# Editing a nanobody against competence protein ComFB

The target was competence protein ComFB, from Syntrophomonadaceae.

Target sequence: MEYKLCNIAEQLVWQEIDNVLEQKPDACGCDKCRADIAAYALNKVKPQYVVSRKGEVFARTQSLENSFRVGLLVAITEAVEIVTAYPRHE

Starting nanobody, numbered sequentially along the chain: EVQLQASGGGFVQPGGSLRLSCAASGSLSSIKAVGWFRQAPGKEREFVSAIILSGIRLSYYADSVKGRFTISRDNSKNTVYLQMNSLRAEDTATYYCAPYTAEYYDLRDLYWGQGTQVTVSS

Modelled complex:
């Protein structure tokens, strides 16, 4: 049985970026800008490492994610403002 | 340190509306966001909605409430509101609001207060 180290913040950031970009139509949503936004936001929040193994359910970590979700949304919003001002796509 | 107090709960029939208030003891300018959460008996606390107060004012909703709930801020009263429309029985819970700054990532260290009870029942 193998154990895998996972950062839940990385999984959540991709889901939450779309929520922020929906509300900011002047922001660039290309793959590079999305990656820059994710990197910026992930560097502004505490990592949420968990050990994943056979039989572990995502639902047990959701209560921790709810407290983290608002902070992640703040970090993503700040990241979108920066990336929109200084885009680095092509 | 700014404290937040949720109020405005009550009894309402399915399909009805209710407006919750989250009042700050001081200025909201020190807070980056306000989040609404709810907890039904025997269930874990879940995210409902959030409003970003720093920078561009953006609003976020859990999928279960999107299109029915609206979060807003009263610029003159240091108060955040949660307008709840088309209420359903599954919306029955104690509702809490909490402040967020960059320094708080662990709910175990946050004060949630008493919350406000919302009961949706015929």
């Amino acid at each position: 049985m193998e154990y895998k180290l996972c950062n839940i913040a990385e999984q959540l950031v991709w889901q939450e970026i779309d929520n922020v970009l929906e509300q900011k139509p002047d922001a660039c949503g290309c793959d590079k800008c999305r990656a820059d936004i994710a990197a910026y936001a992930l560097n502004k929040v505490k990592p949420q490492y968990v050990v994943s193994r056979k039989g572990e359910v995502f639902a047990r970590t959701q209560s921790l994610e709810n407290s983290f979700r608002v902070g992640l949304l703040v970090a993503i919003t700040e990241a979108v403002e920066i990336v929109t001002a200084y885009p680095r796509h092509e | 340190e700014v404290q937040l107090q949720a109020s405005g709960g009550g009894f309402v029939q399915p399909g009805g509306s209710l407006r919750l208030s989250c009042a700050a003891s001081g200025s909201l300018s020190s807070i980056k966001a306000v989040g609404w959460f709810r907890q039904a008996p025997g269930k874990e606390r879940e995210f409902v909605s959030a409003i970003i107060l720093s920078g561009i004012r953006l609003s976020y909703y859990a999928d279960s409430v999107k299109g029915r709930f609206t979060i807003s801020r009263d610029n003159s009263k240091n108060t955040v509101y949660l307008q709840m429309n088309s209420l359903r029985a599954e919306d029955t819970a104690t509702y809490y609001c909490a402040p967020y700054t960059a320094e708080y990532y662990d709910l175990r260290d946050l004060y949630w207060g008493q919350g406000t009870q919302v009961t949706v029942s015929s």

All structures and changes in binding described here were computed, and none was measured.

## Step 1: Gly35→Val and Ser59→Leu

Predicted binding strength with Gly35→Val and Ser59→Leu seemed level with the parent, the starting design, so neither edit was kept. In CDR1, valine turned glycine's faint contact with target Val70 into proper packing. In CDR2, position 59 still hydrogen-bonded to target Gln23, since that bond used the backbone. Losses at target Asn19, Asn66 and Arg69 may have offset the added packing.

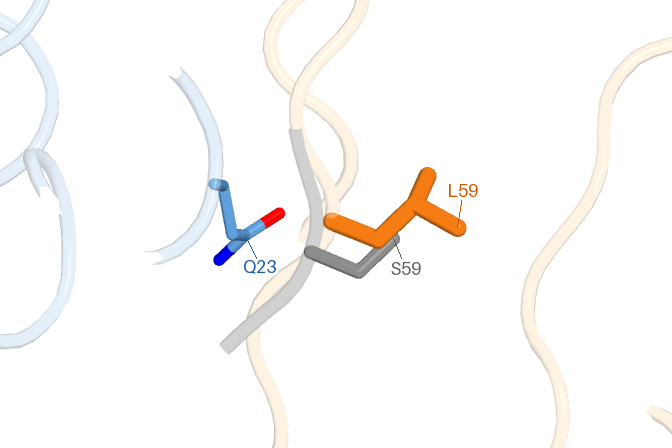
Ser59→Leu beside target Gln23, with the old side chain gray, the new one orange and target residues blue. Each close-up shows one of several predicted models, with close polar atoms joined by dashes; the discussion ignores those that don't recur across predictions.

## Step 2: Ile56→Met, Tyr100→Arg and Leu107→Met

For Ile56→Met, Tyr100→Arg and Leu107→Met, the computed verdict was neutral, and the parent stayed. In CDR2, flexible Met56 kept isoleucine's contacts with target Lys24 and Glu81 and spread onto Thr77 and Val80. In CDR3, Arg100 lay against target Val70 and Gly71 as tyrosine had, but Met107 lost leucine's contact with target Ser67.

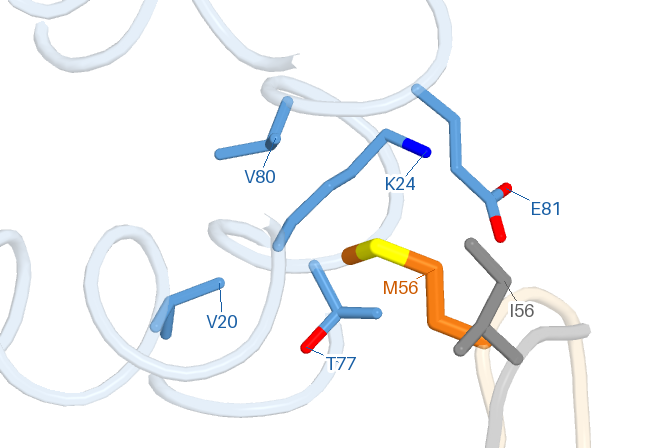
Ile56→Met among target Val20, Lys24, Thr77, Val80 and Glu81.

## Step 3: Ser59→Arg and Leu107→Trp

Ser59→Arg with Leu107→Trp probably made no difference to predicted binding, and neither was retained. The binder shifted, and Arg59 lost the backbone hydrogen bond to target Gln23. Bulky Trp107 settled against target Val70 instead of Ser67, a hydrophobic pairing that perhaps compensated for framework contacts lost at target Asn19, Asn66 and Arg69.

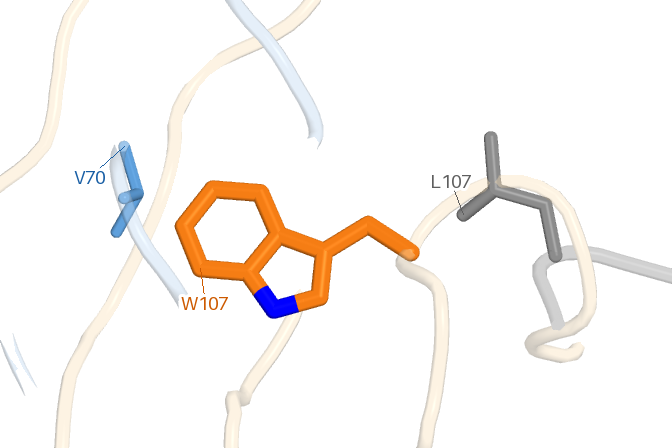
Leu107→Trp near target Val70, with the old binder laid onto the new pose.

## Step 4: Ala33→Leu and Ile52→Leu

Ala33→Leu and Ile52→Leu yielded a looser binder in the prediction and were dropped. In the parent, CDR1's Ala33 grazed target Val70 and Val74, while CDR2's Ile52 rested on Leu73 and Val74. The variant could not be placed reliably, so its contacts were unknown. Enlarging one side chain and reshaping another may have crowded this hydrophobic patch.

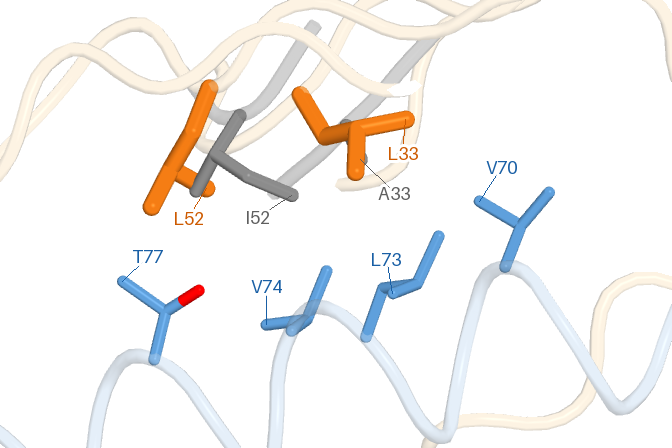
Ile52→Leu and Ala33→Leu with target Val70, Leu73, Val74 and Thr77.

## Step 5: Ala33→Ile and Tyr100→Pro

Predicted affinity after Ala33→Ile and Tyr100→Pro stood below that of the parent, which remained in place. Again, no trustworthy pose emerged. A second large replacement for Ala33 in a weaker variant suggested limited room there. However, proline also removed the ring that had covered target Val70 and Gly71, and could have distorted CDR3.

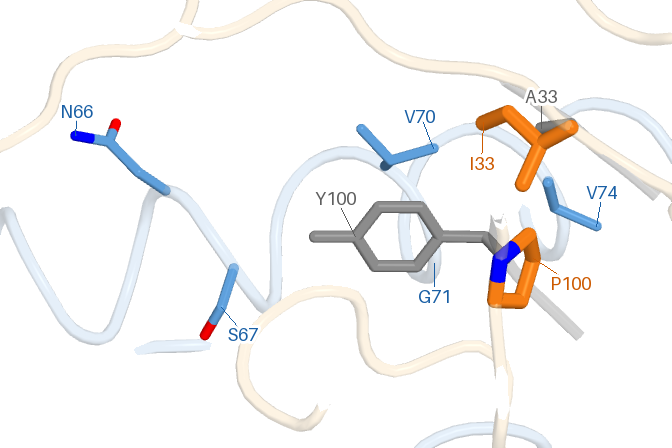
Tyr100→Pro and Ala33→Ile near target Val70, Gly71 and Val74, with the variant laid onto the earlier design's pose.

## Step 6: Gly55→Phe and Ile56→Gln

With Gly55→Phe and Ile56→Gln, modelled binding seemed to match the parent, and the pair was set aside. Phe55 leaned on target Glu81, which glycine had only brushed. Polar Gln56 gave up isoleucine's packing against target Lys24 and its backbone bond to Glu81, keeping only glancing contacts. These neighboring CDR2 changes may have cancelled out.

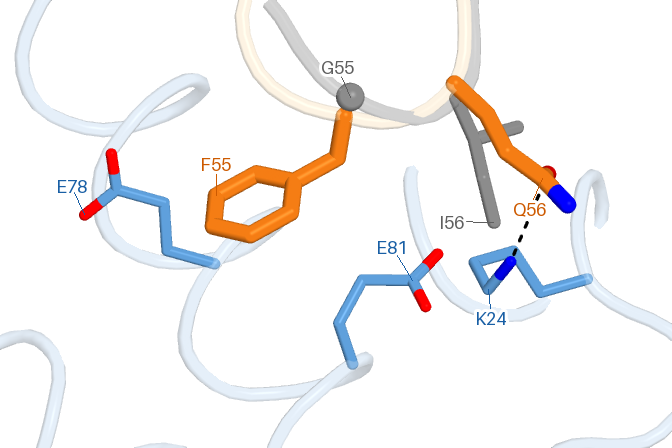
Ile56→Gln and Gly55→Phe beside target Lys24, Glu78 and Glu81.

## Step 7: Ile52→Val, Leu58→Gln and Tyr100→Leu

The predicted verdict on Ile52→Val, Leu58→Gln and Tyr100→Leu was a tie, leaving the parent unchanged. In a shifted pose, CDR2's Gln58 replaced leucine's packing against target Gln23 with hydrogen bonds to Asn19 and Gln23, a natural match of amides, and also met Leu73. The smaller Val52 kept target Leu73 but lost Val74, while Leu100 kept Val70 but lost Gly71.

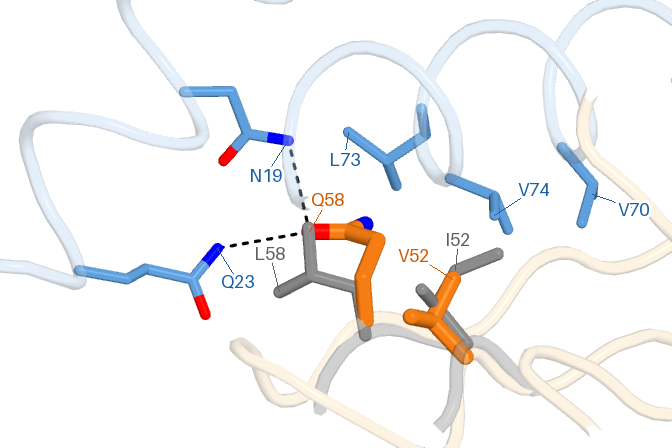
Leu58→Gln and Ile52→Val near target Asn19, Gln23, Leu73 and Val74, with the old binder laid onto the new pose.

## Step 8: Lys32→Tyr, Ile56→Arg and Tyr100→Thr

Lys32→Tyr, Ile56→Arg and Tyr100→Thr probably impaired binding, according to the prediction, and were discarded. The pose was too uncertain to read. Tyrosine could not reproduce the salt bridge from CDR1's Lys32 to target Glu78, Arg56 brought positive charge near target Lys24, and Thr100 offered less surface to target Val70. Any of these could have contributed.

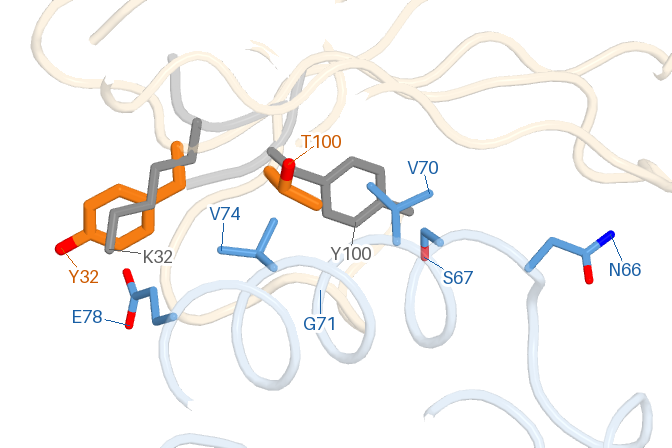
Tyr100→Thr and Lys32→Tyr with target Val70, Gly71, Val74 and Glu78.

## Step 9: Tyr100→Ile and Tyr105→His

Tyr100→Ile and Tyr105→His, both in CDR3, gave a tighter predicted binder, which became the parent. Ile100 kept target Val70 but released Gly71, and His105 lost tyrosine's contact with target Lys46. The pose moved, bringing binder Phe37 onto target Ser67 and binder Ile56 onto Gln23 and Thr77, while the salt bridge from binder Lys32 disappeared. Since the edited residues themselves lost contacts, the benefit may have come from this repositioning.

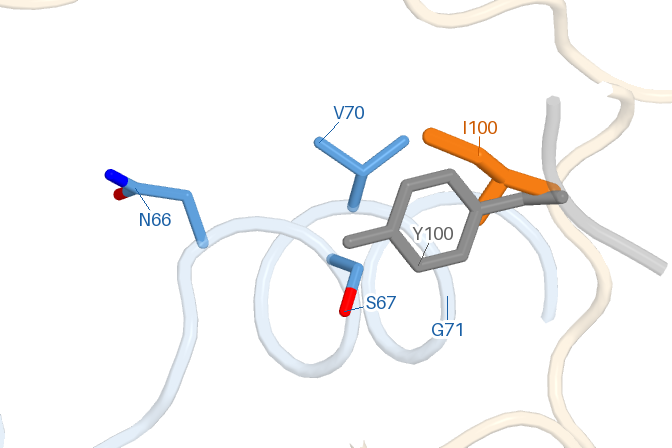
Tyr100→Ile beside target Asn66, Ser67, Val70 and Gly71.

## Step 10: Ile56→Phe, Ile100→Val and Asp106→Leu

Expected affinity after Ile56→Phe, Ile100→Val and Asp106→Leu fell below the parent's, and the edits were rejected. Phe56 kept target Lys24 but lost Gln23 and Thr77, suggesting that a rigid ring fitted less well than isoleucine. Val100 still met target Val70, and CDR3 position 106 merely skimmed the target before and after. Binder Lys32 regained its salt bridge, evidently without rescuing the variant.

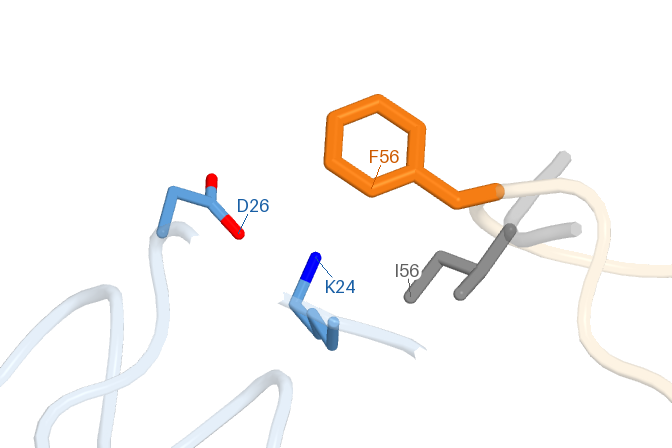
Ile56→Phe near target Lys24 and Asp26, with the old binder laid onto the new pose.

## Step 11: Tyr104→Ala and Leu110→Ile

Computed binding for Tyr104→Ala and Leu110→Ile seemed even with the parent, which stayed. Tyr104 had only brushed target Ser67 and Phe68, and alanine made no lasting contact. Position 110 stayed off the interface with either side chain. Losing a whole ring at no apparent cost suggested that this part of CDR3 contributed little.

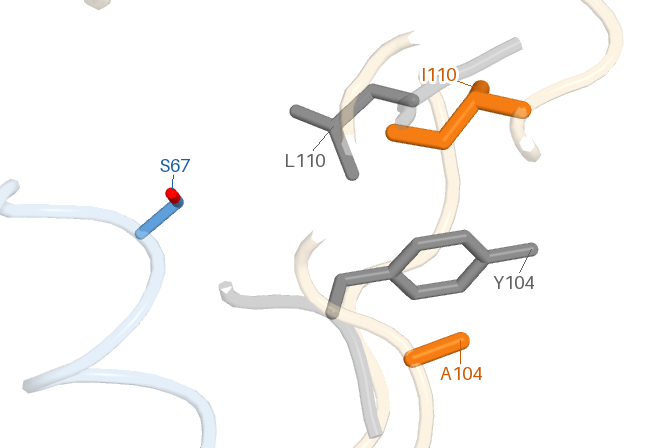
Tyr104→Ala and Leu110→Ile, shown with target Ser67.

## Step 12: Gly55→Ser and Ala102→Val

Gly55→Ser with Ala102→Val came out as a predicted gain, and both were carried forward. Where glycine had made no stable contact, Ser55 hydrogen-bonded to target Glu81, whose carboxylate suits a hydroxyl partner. In CDR3, Val102 extended alanine's contact with target Ala75 to Lys44, Gly71 and Val74. Binder Lys32 also recovered its salt bridge, and Ile52 settled onto target Leu73 and Val74. Either edit could have been responsible.

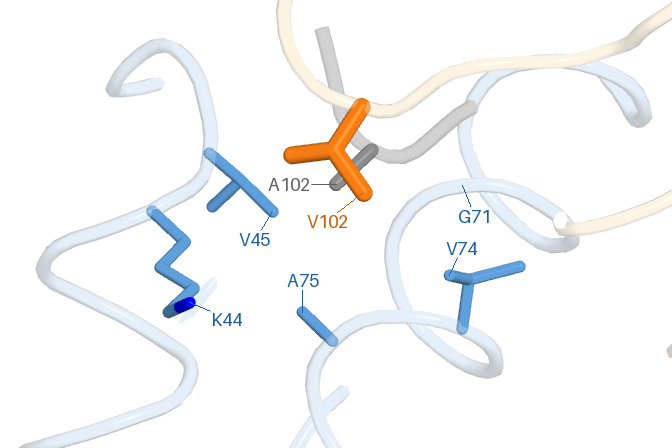
Ala102→Val among target Lys44, Val45, Gly71, Val74 and Ala75.

## Step 13: Ile52→Phe, Ile56→Leu and His105→Met

Ile52→Phe, Ile56→Leu and His105→Met probably impaired binding severely, by the prediction, and none survived. Ile56 had by now spanned target Val20, Lys24, Thr77, Val80 and Glu81, whereas leucine held only Lys24 and Thr77. Phe52 kept target Leu73 and Val74, but its bulk may explain why binder Lys32 lost Val74. Met105 exchanged histidine's contact with target Phe68 for Gly71.

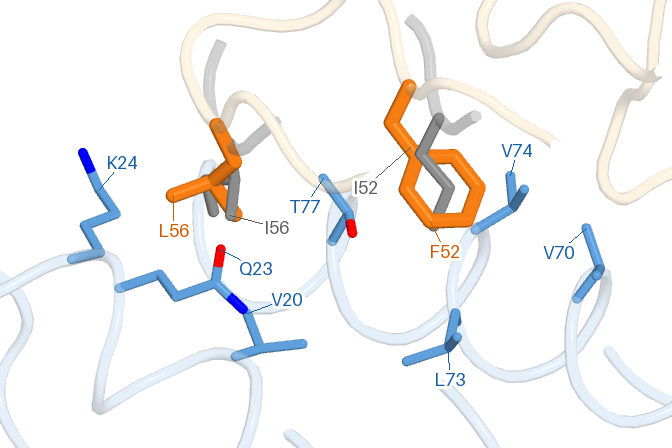
Ile56→Leu and Ile52→Phe with target Val20, Lys24, Leu73, Val74 and Thr77.

## Step 14: Val102→Ala, His105→Tyr and Leu110→Phe

Val102→Ala, His105→Tyr and Leu110→Phe yielded a tighter binder in the model, and it became the parent. Histidine had rested on target Phe68 alone, while the restored Tyr105 also lay against Leu64 and Ser67 and hydrogen-bonded to Gln48. Ala102 only grazed the patch valine had covered, but neighboring Glu103 formed a salt bridge with target Lys44. Phe110 stayed clear of the target. Tyrosine's ring and hydroxyl offered a plausible explanation, though the edit was not tested alone.

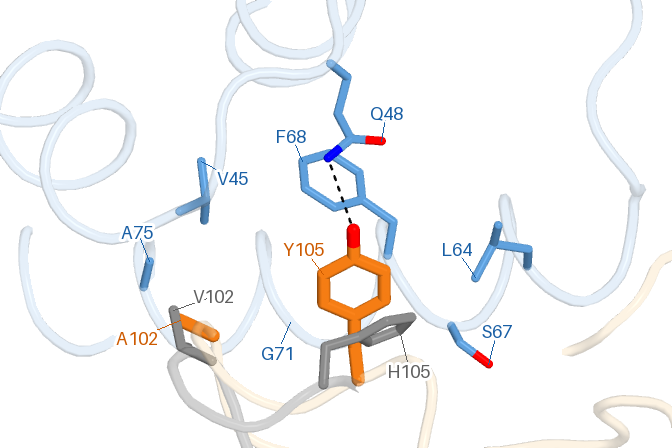
Val102→Ala and His105→Tyr with target Gln48, Leu64, Ser67, Phe68 and Ala75.

## Step 15: Ile100→Tyr and Ala102→Pro

Modelled affinity after Ile100→Tyr and Ala102→Pro stood below the parent's, so both were dropped. Tyr100 added target Gly71 to its Val70 contact, while Pro102 lost even alanine's light touch. Binder Glu103 lost its salt bridge, and Tyr105 moved from target Ser67 and Phe68 to Lys44 and Gly71. Proline's constrained backbone or tyrosine's bulk may have rearranged CDR3.

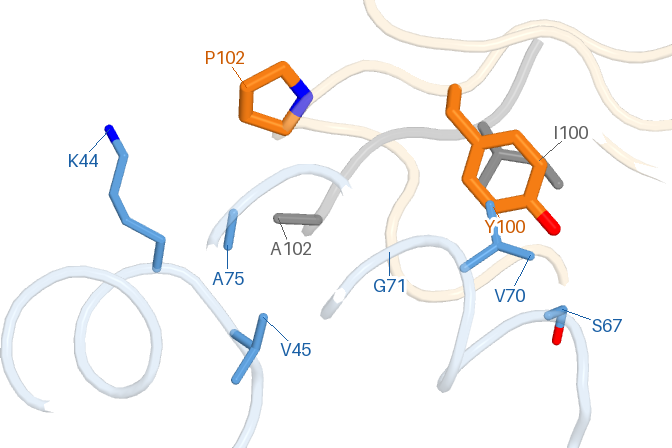
Ile100→Tyr and Ala102→Pro near target Lys44, Val70, Gly71 and Ala75.

## Step 16: Arg57→Tyr, Leu58→Phe and Tyr105→Asn

Predicted binding with Arg57→Tyr, Leu58→Phe and Tyr105→Asn seemed weaker than for the parent, which was retained. In CDR2, position 57 still only skimmed target Gln23, and Phe58 widened leucine's contact with target Val20 to Asn19 and Gln23. Asn105 kept target Phe68 and made a backbone hydrogen bond to Ser67, but lost Gln48 and Leu64. Losing tyrosine's reach may have outweighed the additions.

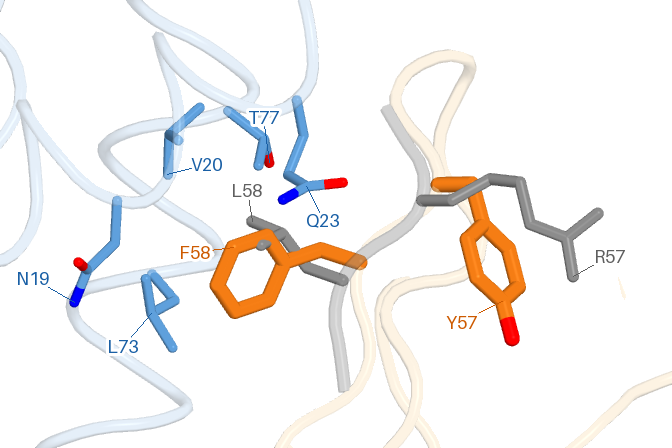
Leu58→Phe and Arg57→Tyr beside target Asn19, Val20 and Gln23.

## Step 17: Thr101→Ser, Tyr104→Asn and Leu107→Pro

For Thr101→Ser, Tyr104→Asn and Leu107→Pro, the computed verdict was a gain, and all were kept. Leu107 had lacked a stable contact in the parent, but proline's compact ring nestled against target Ser63, Leu64 and Ser67. Binder Asp106 also reached target Leu64, and framework Phe47 gained a backbone hydrogen bond to target Gln62. Ser101 grazed target Gly71 as threonine had, and position 104 remained off the interface. Proline may have helped shape the loop, though its effect was not isolated.

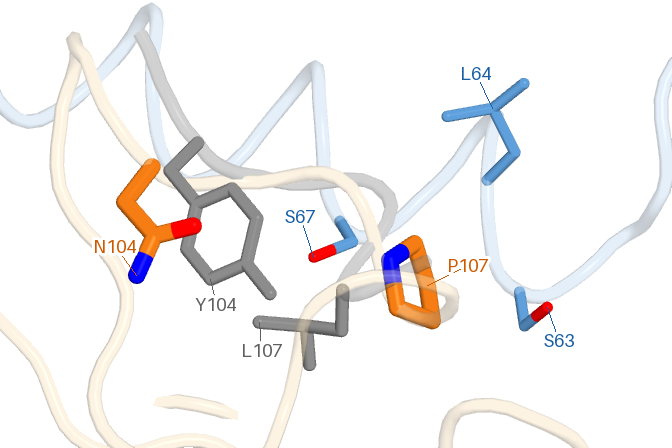
Leu107→Pro against target Ser63, Leu64 and Ser67, with the old binder laid onto the new pose.

## The final design

Step 17 produced the best design, predicted to bind far better than the start and with a confidently modelled interface. Its net edits were Gly55→Ser, Tyr100→Ile, Thr101→Ser, Tyr104→Asn, Leu107→Pro and Leu110→Phe.

Final sequence: EVQLQASGGGFVQPGGSLRLSCAASGSLSSIKAVGWFRQAPGKEREFVSAIILSSIRLSYYADSVKGRFTISRDNSKNTVYLQMNSLRAEDTATYYCAPISAENYDPRDFYWGQGTQVTVSS

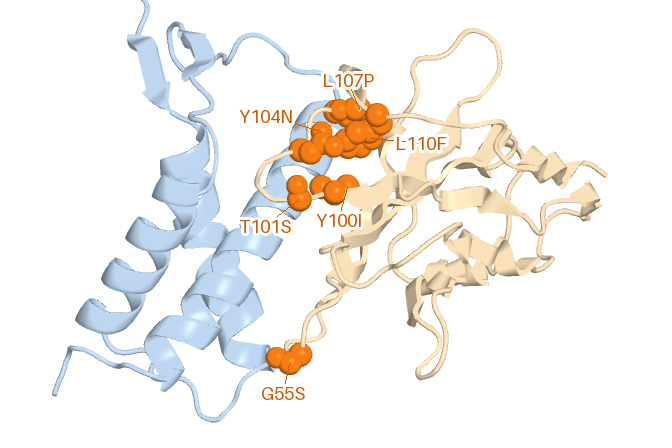
The whole final complex, with the target pale blue, the binder pale orange and side chains that differ from the start as orange spheres.

## What ComFB wants from a binder

The predictions favored hydrophobic cover for the target's helical patch at Val70, Leu73 and Val74, supplied by binder Phe47, Ala50, Ile52, Tyr60 and Ile100. Nearby, branched Ile56 fitted target Val20, Lys24, Thr77 and Val80. In CDR3, they favored a long aromatic with a hydroxyl at 105, reaching target Gln48, Leu64 and Phe68, and a compact proline at 107 against Ser63, Leu64 and Ser67.

Around this packing, the favored design paired binder Lys32 with target Glu78, binder Ser55 with target Glu81, and binder Glu103 with target Lys44. Binder positions 104 and 110 appeared tolerant.

Because edits always came in groups, the cautions are tentative. The predictions argued against enlarging binder Ala33, putting leucine or phenylalanine at 52 or 56, placing proline at 100 or 102, removing the charge at 32, and shortening Tyr105 once it had reached target Gln48.